# A nanobody against a MerR regulator

Our target was a MerR regulator, a member of a family of DNA-binding proteins that control bacterial transcription. The site lay across several helices and their neighbouring loops, with a hydrophobic centre and charged residues around it.

The target's sequence: MRIGELATRTGASVRSIRYYESQGLLEANRTSSGQRVFDARAVERVALIRRLLDAGLGSRAILDVLPCLTDPTLRTPYLARRLGEERARILAEADQLTRTAAALERVIVDLAAVPEKIPSDRQGIEP

The starting nanobody: EVQLVESGGGVVQPGGSLRLSCVASRIRNGLRAQAWYRQTPGNQRDWLATIFSRGDTGYADSVKGRFTVSRDNAKNTVYLQMNSLRPEDTALYYCRDALFNYWGQGTLVTVSS

The predicted pose of the binder on its target:
Amino acid sequence: MRIGELATRTGASVRSIRYYESQGLLEANRTSSGQRVFDARAVERVALIRRLLDAGLGSRAILDVLPCLTDPTLRTPYLARRLGEERARILAEADQLTRTAAALERVIVDLAAVPEKIPSDRQGIEP
Amino acid sequence: EVQLVESGGGVVQPGGSLRLSCVASRIRNGLRAQAWYRQTPGNQRDWLATIFSRGDTGYADSVKGRFTVSRDNAKNTVYLQMNSLRPEDTALYYCRDALFNYWGQGTLVTVSS
């Protein structure tokens, strides 16, 4: 199928499908005119790639786990460990963002505790 | 498209060793998940070992401790070192690129006296 049909069937944009190919997540054959052609398995592959991206995995992590997710014979302790590593990375980033937000809150509180300097509006300013 | 060519099969006595090679050509993104299987007549292909892009490996219980999978990324080659071979290891051995499901043509290993 051509890239437009693949996009329609998967709900992915053409730009996203080109991106997946450029990252090595998806393969296309070429016609004699150089246009991309995908086999029927590409529909499931794109759907899986999108799900993994939505779960926060980067392209390298997706390349690591795709074979295990598409073939039960490769679902070894490696799959669980690799996905666990990605989850731990995400949790550590969330924790860091939480600490960063708390640090900013302290700055906000400290600024709110500084009294505004009262202007000397009781003294005239000569023209 | 990716082509996989196995080599290194042959006839060996029980207890012997062989090293199989699988050379990948036209591979776009390097070796990502490469696996070895074997098949005896009338049976399905049995998974033996996998090496992943980060170097992690997995083995079937029947070969764990005797077989070692490794790779040379510069040569796009995956190896299967087979030690302590037994007559039941006699089979046609295949390599597979599991990312896009490409298979080689196989190399025959015969273990007999």

Every structure and binding outcome here came from computational prediction, not from measurement. Residues are numbered sequentially along each chain, not by an antibody scheme.

At the outset, the nanobody's CDR1 and CDR3 met over the target's L63 and P67, and CDR3 extended to the target's L25–E27 loop. CDR2 faced the target's D64, Y78 and E85. Each variant was built from, and compared with, the current lead, the best design up to that point.

## The hydrophobic centre

We begin with R32M/F100K. In CDR1, R32 had rested against the target's L63, while F100 in CDR3 had covered the target's L25, L26, E27 and R45. The variant was predicted to bind far more weakly, so the starting design stayed. No reliable pose emerged. A charged lysine was plausibly a poor substitute for a ring lying against leucines, though the methionine may have contributed.

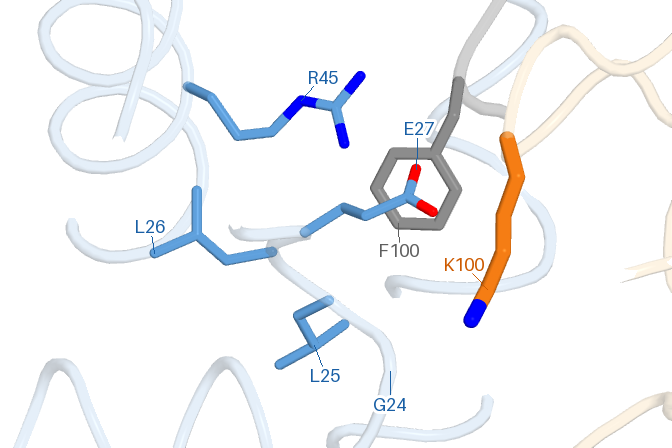
F100K beside the target's L25, L26, E27 and R45, with the old side chain in gray, the new one in orange and target residues in blue. Only one of the repeated predictions is pictured each time, with dashes for its possible hydrogen bonds; the text follows the consensus of the predictions, so the two can differ.

Next came A33P/S53T/A98L, one mutation in each CDR. A33 had touched the target's P67, S53 had hydrogen-bonded to the target's D64, and A98 had only grazed the target's P67 and L74. This variant was predicted to bind more tightly and became the current lead. L98 now packed against P67 and L74, P33 sat on the target's L63, and T53 reached L63 while adding a backbone hydrogen bond with D64. The extra nonpolar surface probably filled the centre better, outweighing the packing lost by the binder's R32 and T50.

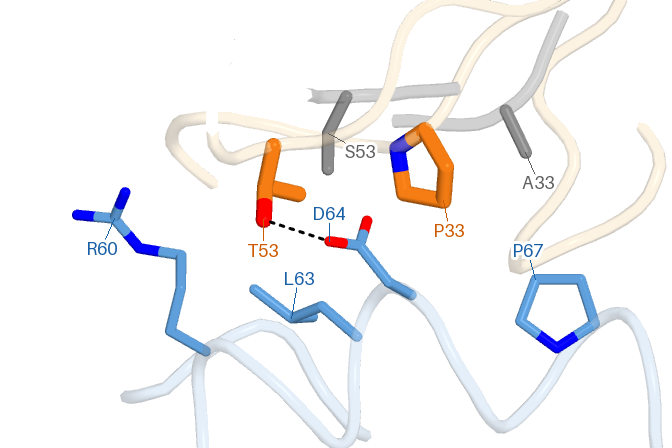
S53T and A33P with the target's R60, L63, D64 and P67.

L31Y/G58V/L99I was built on that design. L31 in CDR1 had brushed the target's R60 and L63, G58 in CDR2 had lacked a steady partner, and L99 in CDR3 had lain against the target's L63, L66 and P67. Predicted to bind more tightly, this variant took over as the current lead. Y31 packed against R60 and V58 against the target's Y78, while I99 gave up L66 but kept a backbone hydrogen bond to the target's R45. The binder's R32 also found the backbone of the target's G24. New packing on the flanks may explain the gain, although no mutation was tested alone.

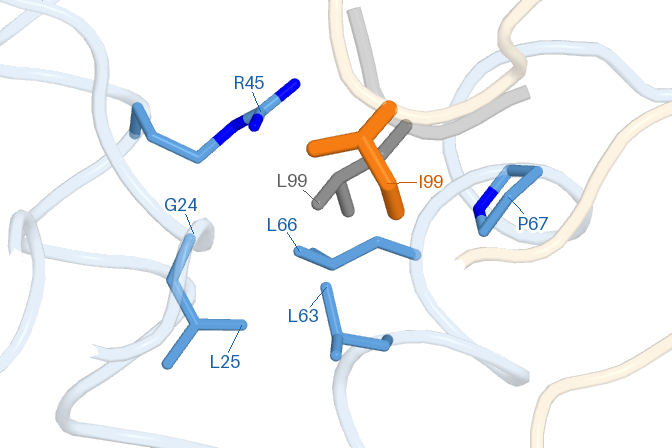
L99I among the target's R45, L63, L66 and P67.

## The target's E21–E27 stretch

Now consider R28N/R96V/F100S. R28 in CDR1 and R96 in CDR3 had formed salt bridges with the target's E21 and D71, respectively, and F100 had spanned the target's L25 to E27. The prediction was that it would bind more weakly, and it was set aside. Neither N28 nor V96 held a steady contact, and S100 reached only E27. Removing the charge pairs and the ring together probably cost more than a new salt bridge from the binder's R32 to E27 could repay.

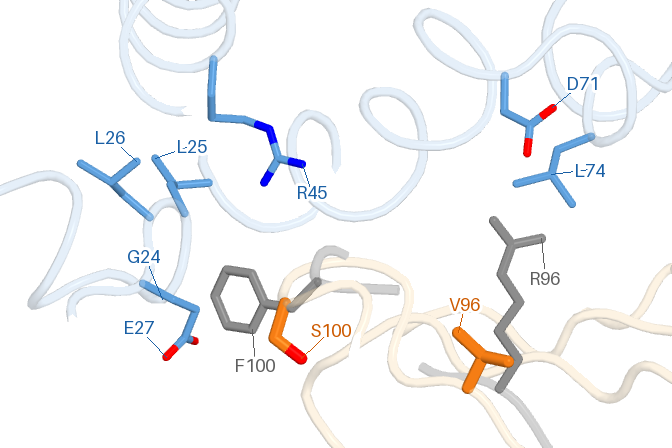
F100S and R96V with the target's L25, L26, E27 and D71.

In N29S/F52W/F100Y, each residue kept its chemical class. N29 in CDR1 had hydrogen-bonded to the backbone of the target's Q23, F52 in CDR2 had leaned on the target's D64 and Y78, and F100 had lain along its usual loop. This variant, too, was predicted to bind more weakly than the current lead. S29 lost the hydrogen bond, W52 added the target's C68, and Y100 touched the target's G24 and E27 but left L25 and L26. Even an added hydroxyl may have been enough to shift the ring off those leucines.

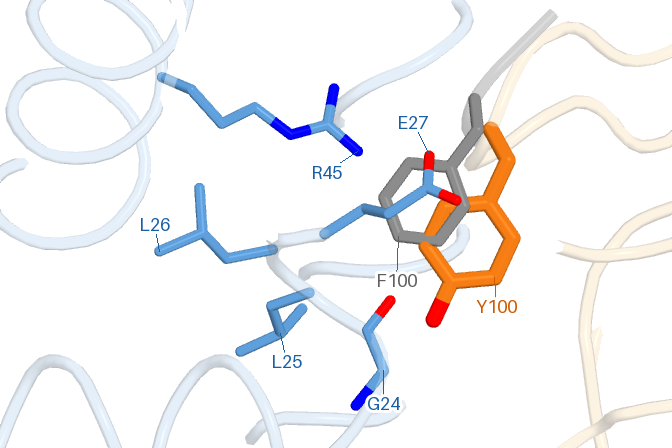
F100Y beside the target's G24, L25, L26 and E27.

R32A/T50S shortened two side chains. R32 had donated a hydrogen bond to the backbone of the target's G24, and T50 in CDR2 had just skimmed the target's L74. The variant was predicted to bind more tightly, and both mutations were carried forward. Neither new residue made a steady contact, but the binder's Y31, P33 and F100 gained packing against the target's L63, P67 and G24, respectively. Perhaps removing the long arginine let its neighbours settle closer.

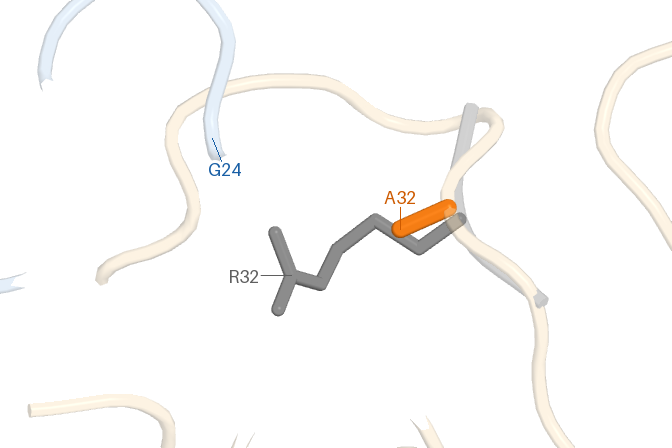
R32A next to the target's G24.

## Around the target's R60–P67 helix

P33Y/T53H altered two residues on the target's L63. P33 had also touched the target's P67, and T53 had hydrogen-bonded to the target's D64. This pair was predicted to bind far more weakly than the current lead, and the complex could not be modelled with confidence. A reasonable inference is that aromatic rings did not fit so close to the helix.

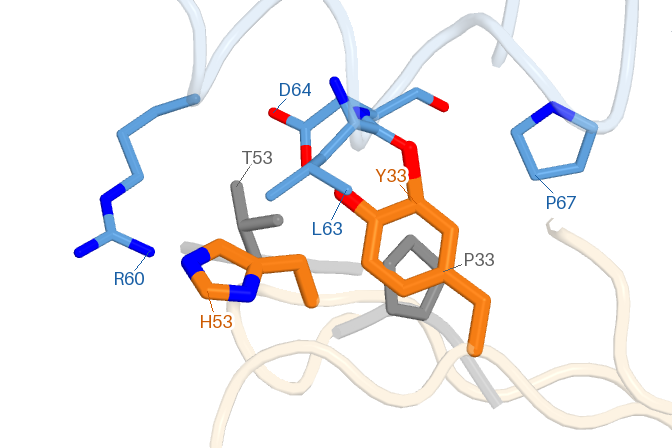
T53H and P33Y with the target's R60, L63, D64 and P67.

N29D/P33I stayed within CDR1, where N29 had bonded to the backbone of the target's Q23 and P33 had bridged the target's L63 and P67. Again the variant was predicted to bind much more weakly. D29 had no steady partner, I33 kept only L63, and the binder's R28 lost its salt bridge to the target's E21. Aspartate lacks asparagine's side-chain hydrogen-bond donor, and isoleucine lacks proline's backbone constraint, so either could have unsettled the loop.

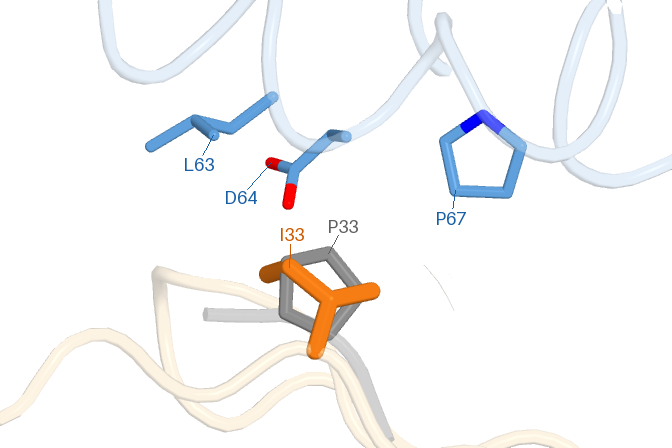
P33I beside the target's L63, D64 and P67.

Y31W/R54W/V58F brought in large aromatics. Y31 had rested on the target's R60 and L63, and V58 on the target's Y78. R54 in CDR2 had paired with the target's E85, close to the target's like-charged R82. The design was predicted to bind far more weakly. W31 and F58 kept the old partners, and W54 spread over the target's R60, A61, D64 and R82. However, the salt bridge was gone, and the binder's P33 left the target's P67. The added bulk apparently could not compensate.

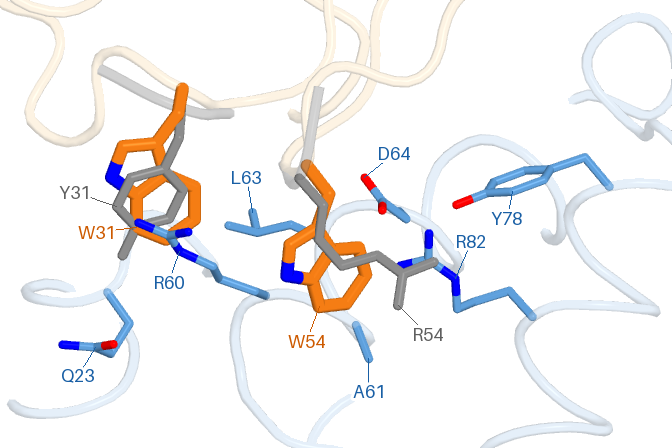
R54W and Y31W with the target's R60, A61, L63, D64 and R82.

Then came Y31Q/I99F. Y31 had contacted the target's R60 and L63, and I99 the target's L63 and P67. Compared with the current lead, it was predicted to bind more weakly. F99 reached further, adding packing on the target's L25, R45 and L66, but Q31 hardly met L63, and the binder's R28 parted from the target's E21. The gains in CDR3 seem to have been outweighed by the losses in CDR1.

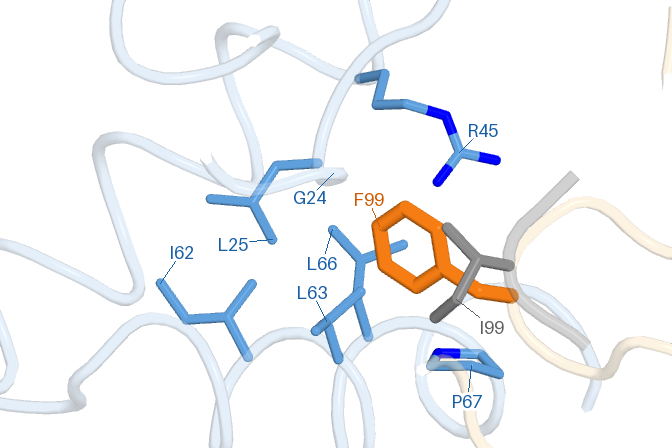
I99F among the target's L25, R45, L63, L66 and P67.

Y31L/I99L/F100K restored two original leucines and introduced a lysine. Y31 and I99 had shared the target's L63, while F100 had covered the target's G24 through E27. This combination was predicted to bind far more weakly. L31 only grazed the target's R60, L99 kept its packing but lacked the backbone hydrogen bond to the target's R45, and K100 touched E27 alone, without a salt bridge. That loop probably needed a flat nonpolar partner more than an opposite charge.

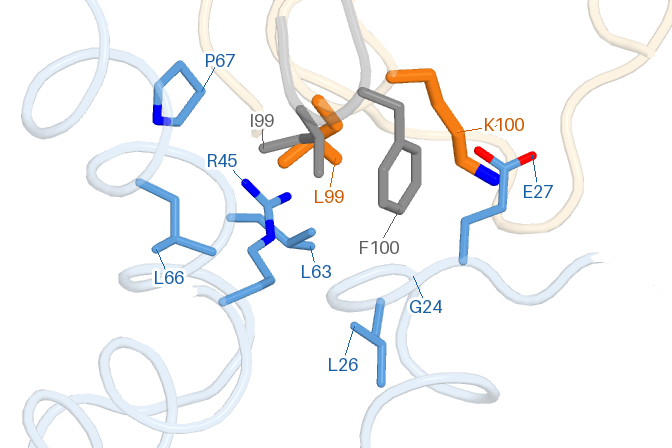
I99L and F100K with the target's E27, R45, L63 and P67.

## The target's D64–Y78 surface and its surroundings

Turn now to F52Y/V58H/I99L. F52 had touched the target's D64 and Y78, V58 had shared Y78, and I99 had sat on the target's L63 and P67. The variant was predicted to bind more weakly. Y52 kept its partners and L99 added the target's L66, but H58 moved from Y78 to the target's T76, and the binder's P33 and F100 each lost some packing. More polar side chains may have suited Y78 less well, though the contacts gave no clear explanation.

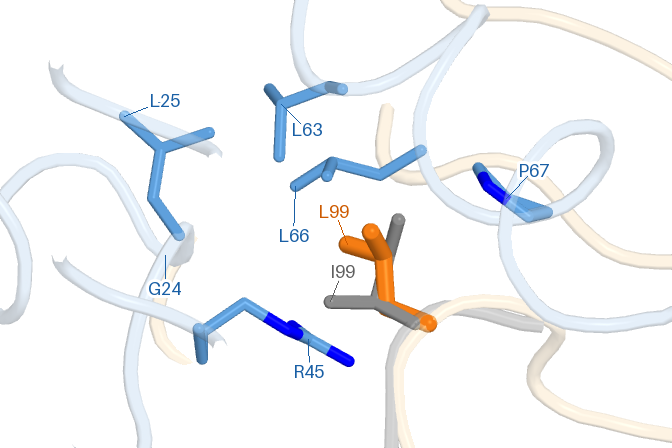
I99L beside the target's L25, R45, L63, L66 and P67.

F52R/T53D put charges into CDR2, where F52 had lain against the target's D64 and Y78, and T53 had hydrogen-bonded to D64. It was predicted to bind far more weakly, with no trustworthy pose. D53 would likely have repelled the target's D64, and arginine may have been unable to replace the phenyl ring's packing.

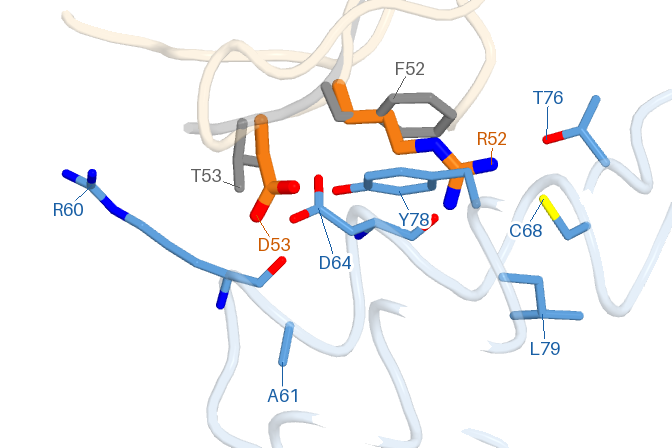
T53D and F52R laid onto the current lead's pose, near the target's R60, D64, C68 and Y78.

With N29S/P33Y/R96W we return to CDR1 and CDR3. N29 had held the backbone of the target's Q23, P33 had touched the target's L63 and P67, and R96 had paired with the target's D71. This design was also predicted to bind much more weakly, and its placement was uncertain. Crowding by Y33 was again a plausible cause, along with removal of the charge facing D71.

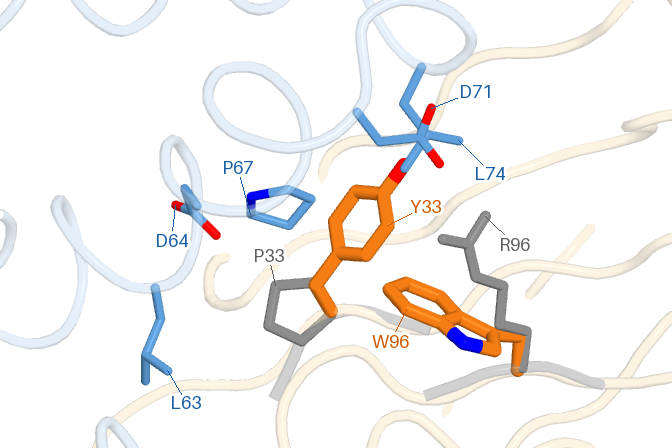
P33Y and R96W overlaid on the current lead's pose, with the target's L63, P67, D71 and L74.

Y31Q/F52V/F100N replaced three aromatics. Y31 had covered the target's R60 and L63, F52 the target's D64 and Y78, and F100 the target's G24 through E27. The prediction had it binding far more weakly. Q31 hydrogen-bonded to R60, V52 retained its partners, and N100 hydrogen-bonded to E27 but left the rest of that loop. Such hydrogen bonds must compete with water, and they probably returned less than the rings had provided by burying surface.

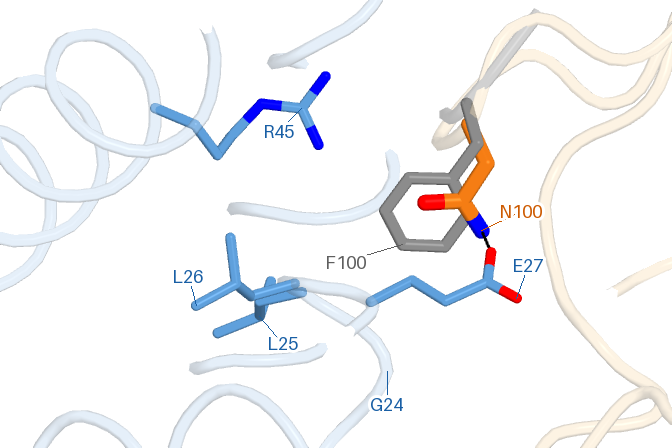
F100N beside the target's G24, L25, L26 and E27.

In R28F/F52R/T53Y, the outgoing R28 had paired with the target's E21, F52 had rested on the target's D64 and Y78, and T53 had engaged the target's L63 and D64. The variant was predicted to bind far more weakly, and no dependable arrangement emerged. Tyrosine may have been too large for position 53, but losing the salt bridge or the phenyl ring could also have mattered.

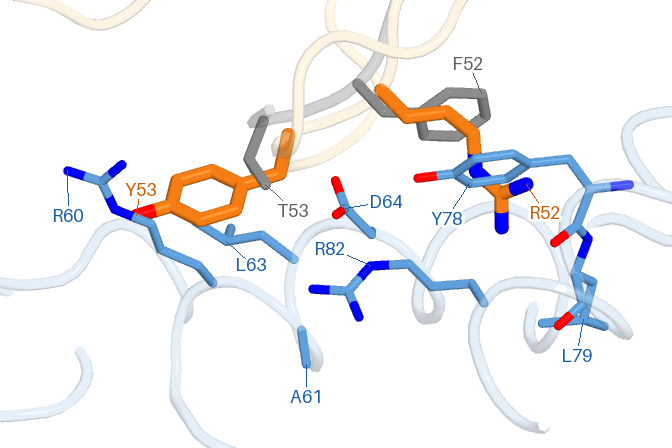
T53Y and F52R placed on the current lead's pose, with the target's R60, L63, D64 and Y78.

## The whole interface

The best design overall carried L31Y/R32A/A33P/T50S/S53T/G58V/A98L/L99I. It was predicted to bind far more tightly than the starting nanobody, with a confidently modelled interface.

Its sequence: EVQLVESGGGVVQPGGSLRLSCVASRIRNGYAPQAWYRQTPGNQRDWLASIFTRGDTVYADSVKGRFTVSRDNAKNTVYLQMNSLRPEDTALYYCRDLIFNYWGQGTLVTVSS

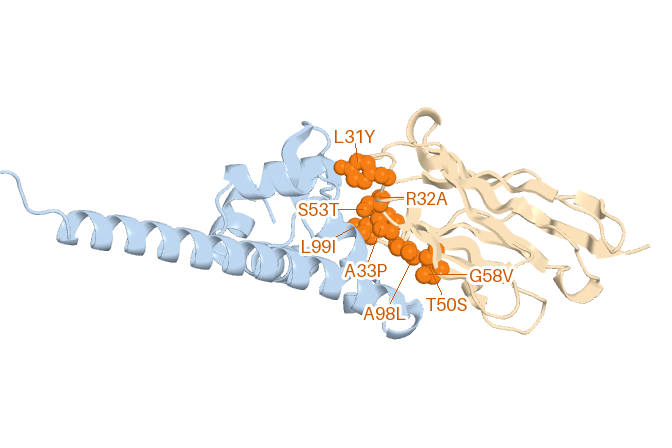
The final complex, with the target in pale blue, the binder in pale orange and the side chains that differ from the start as orange spheres.

So what did this target want? Mutations always came in groups, so the preferences at single positions are inferences. At the centre, the predictions favored nonpolar side chains of modest size, with the binder's P33, L98 and I99 covering the target's L63, P67 and L74. Beside them they favored the small, hydrogen-bonding T53 against the target's D64, and short residues at binder positions 32 and 50.

On the flanks, they favored Y31 on the target's R60 and L63, F52 and V58 on the target's Y78, and F100 along the target's G24–E27 loop. At the rim, they favored keeping the binder's R28, R54 and R96 opposite the target's E21, E85 and D71, and N29 on the backbone of the target's Q23.

The predictions argued against bulk at binder positions 33 and 53, charge at 52 and 53, polar replacements for F100, and giving up a rim salt bridge for a larger ring.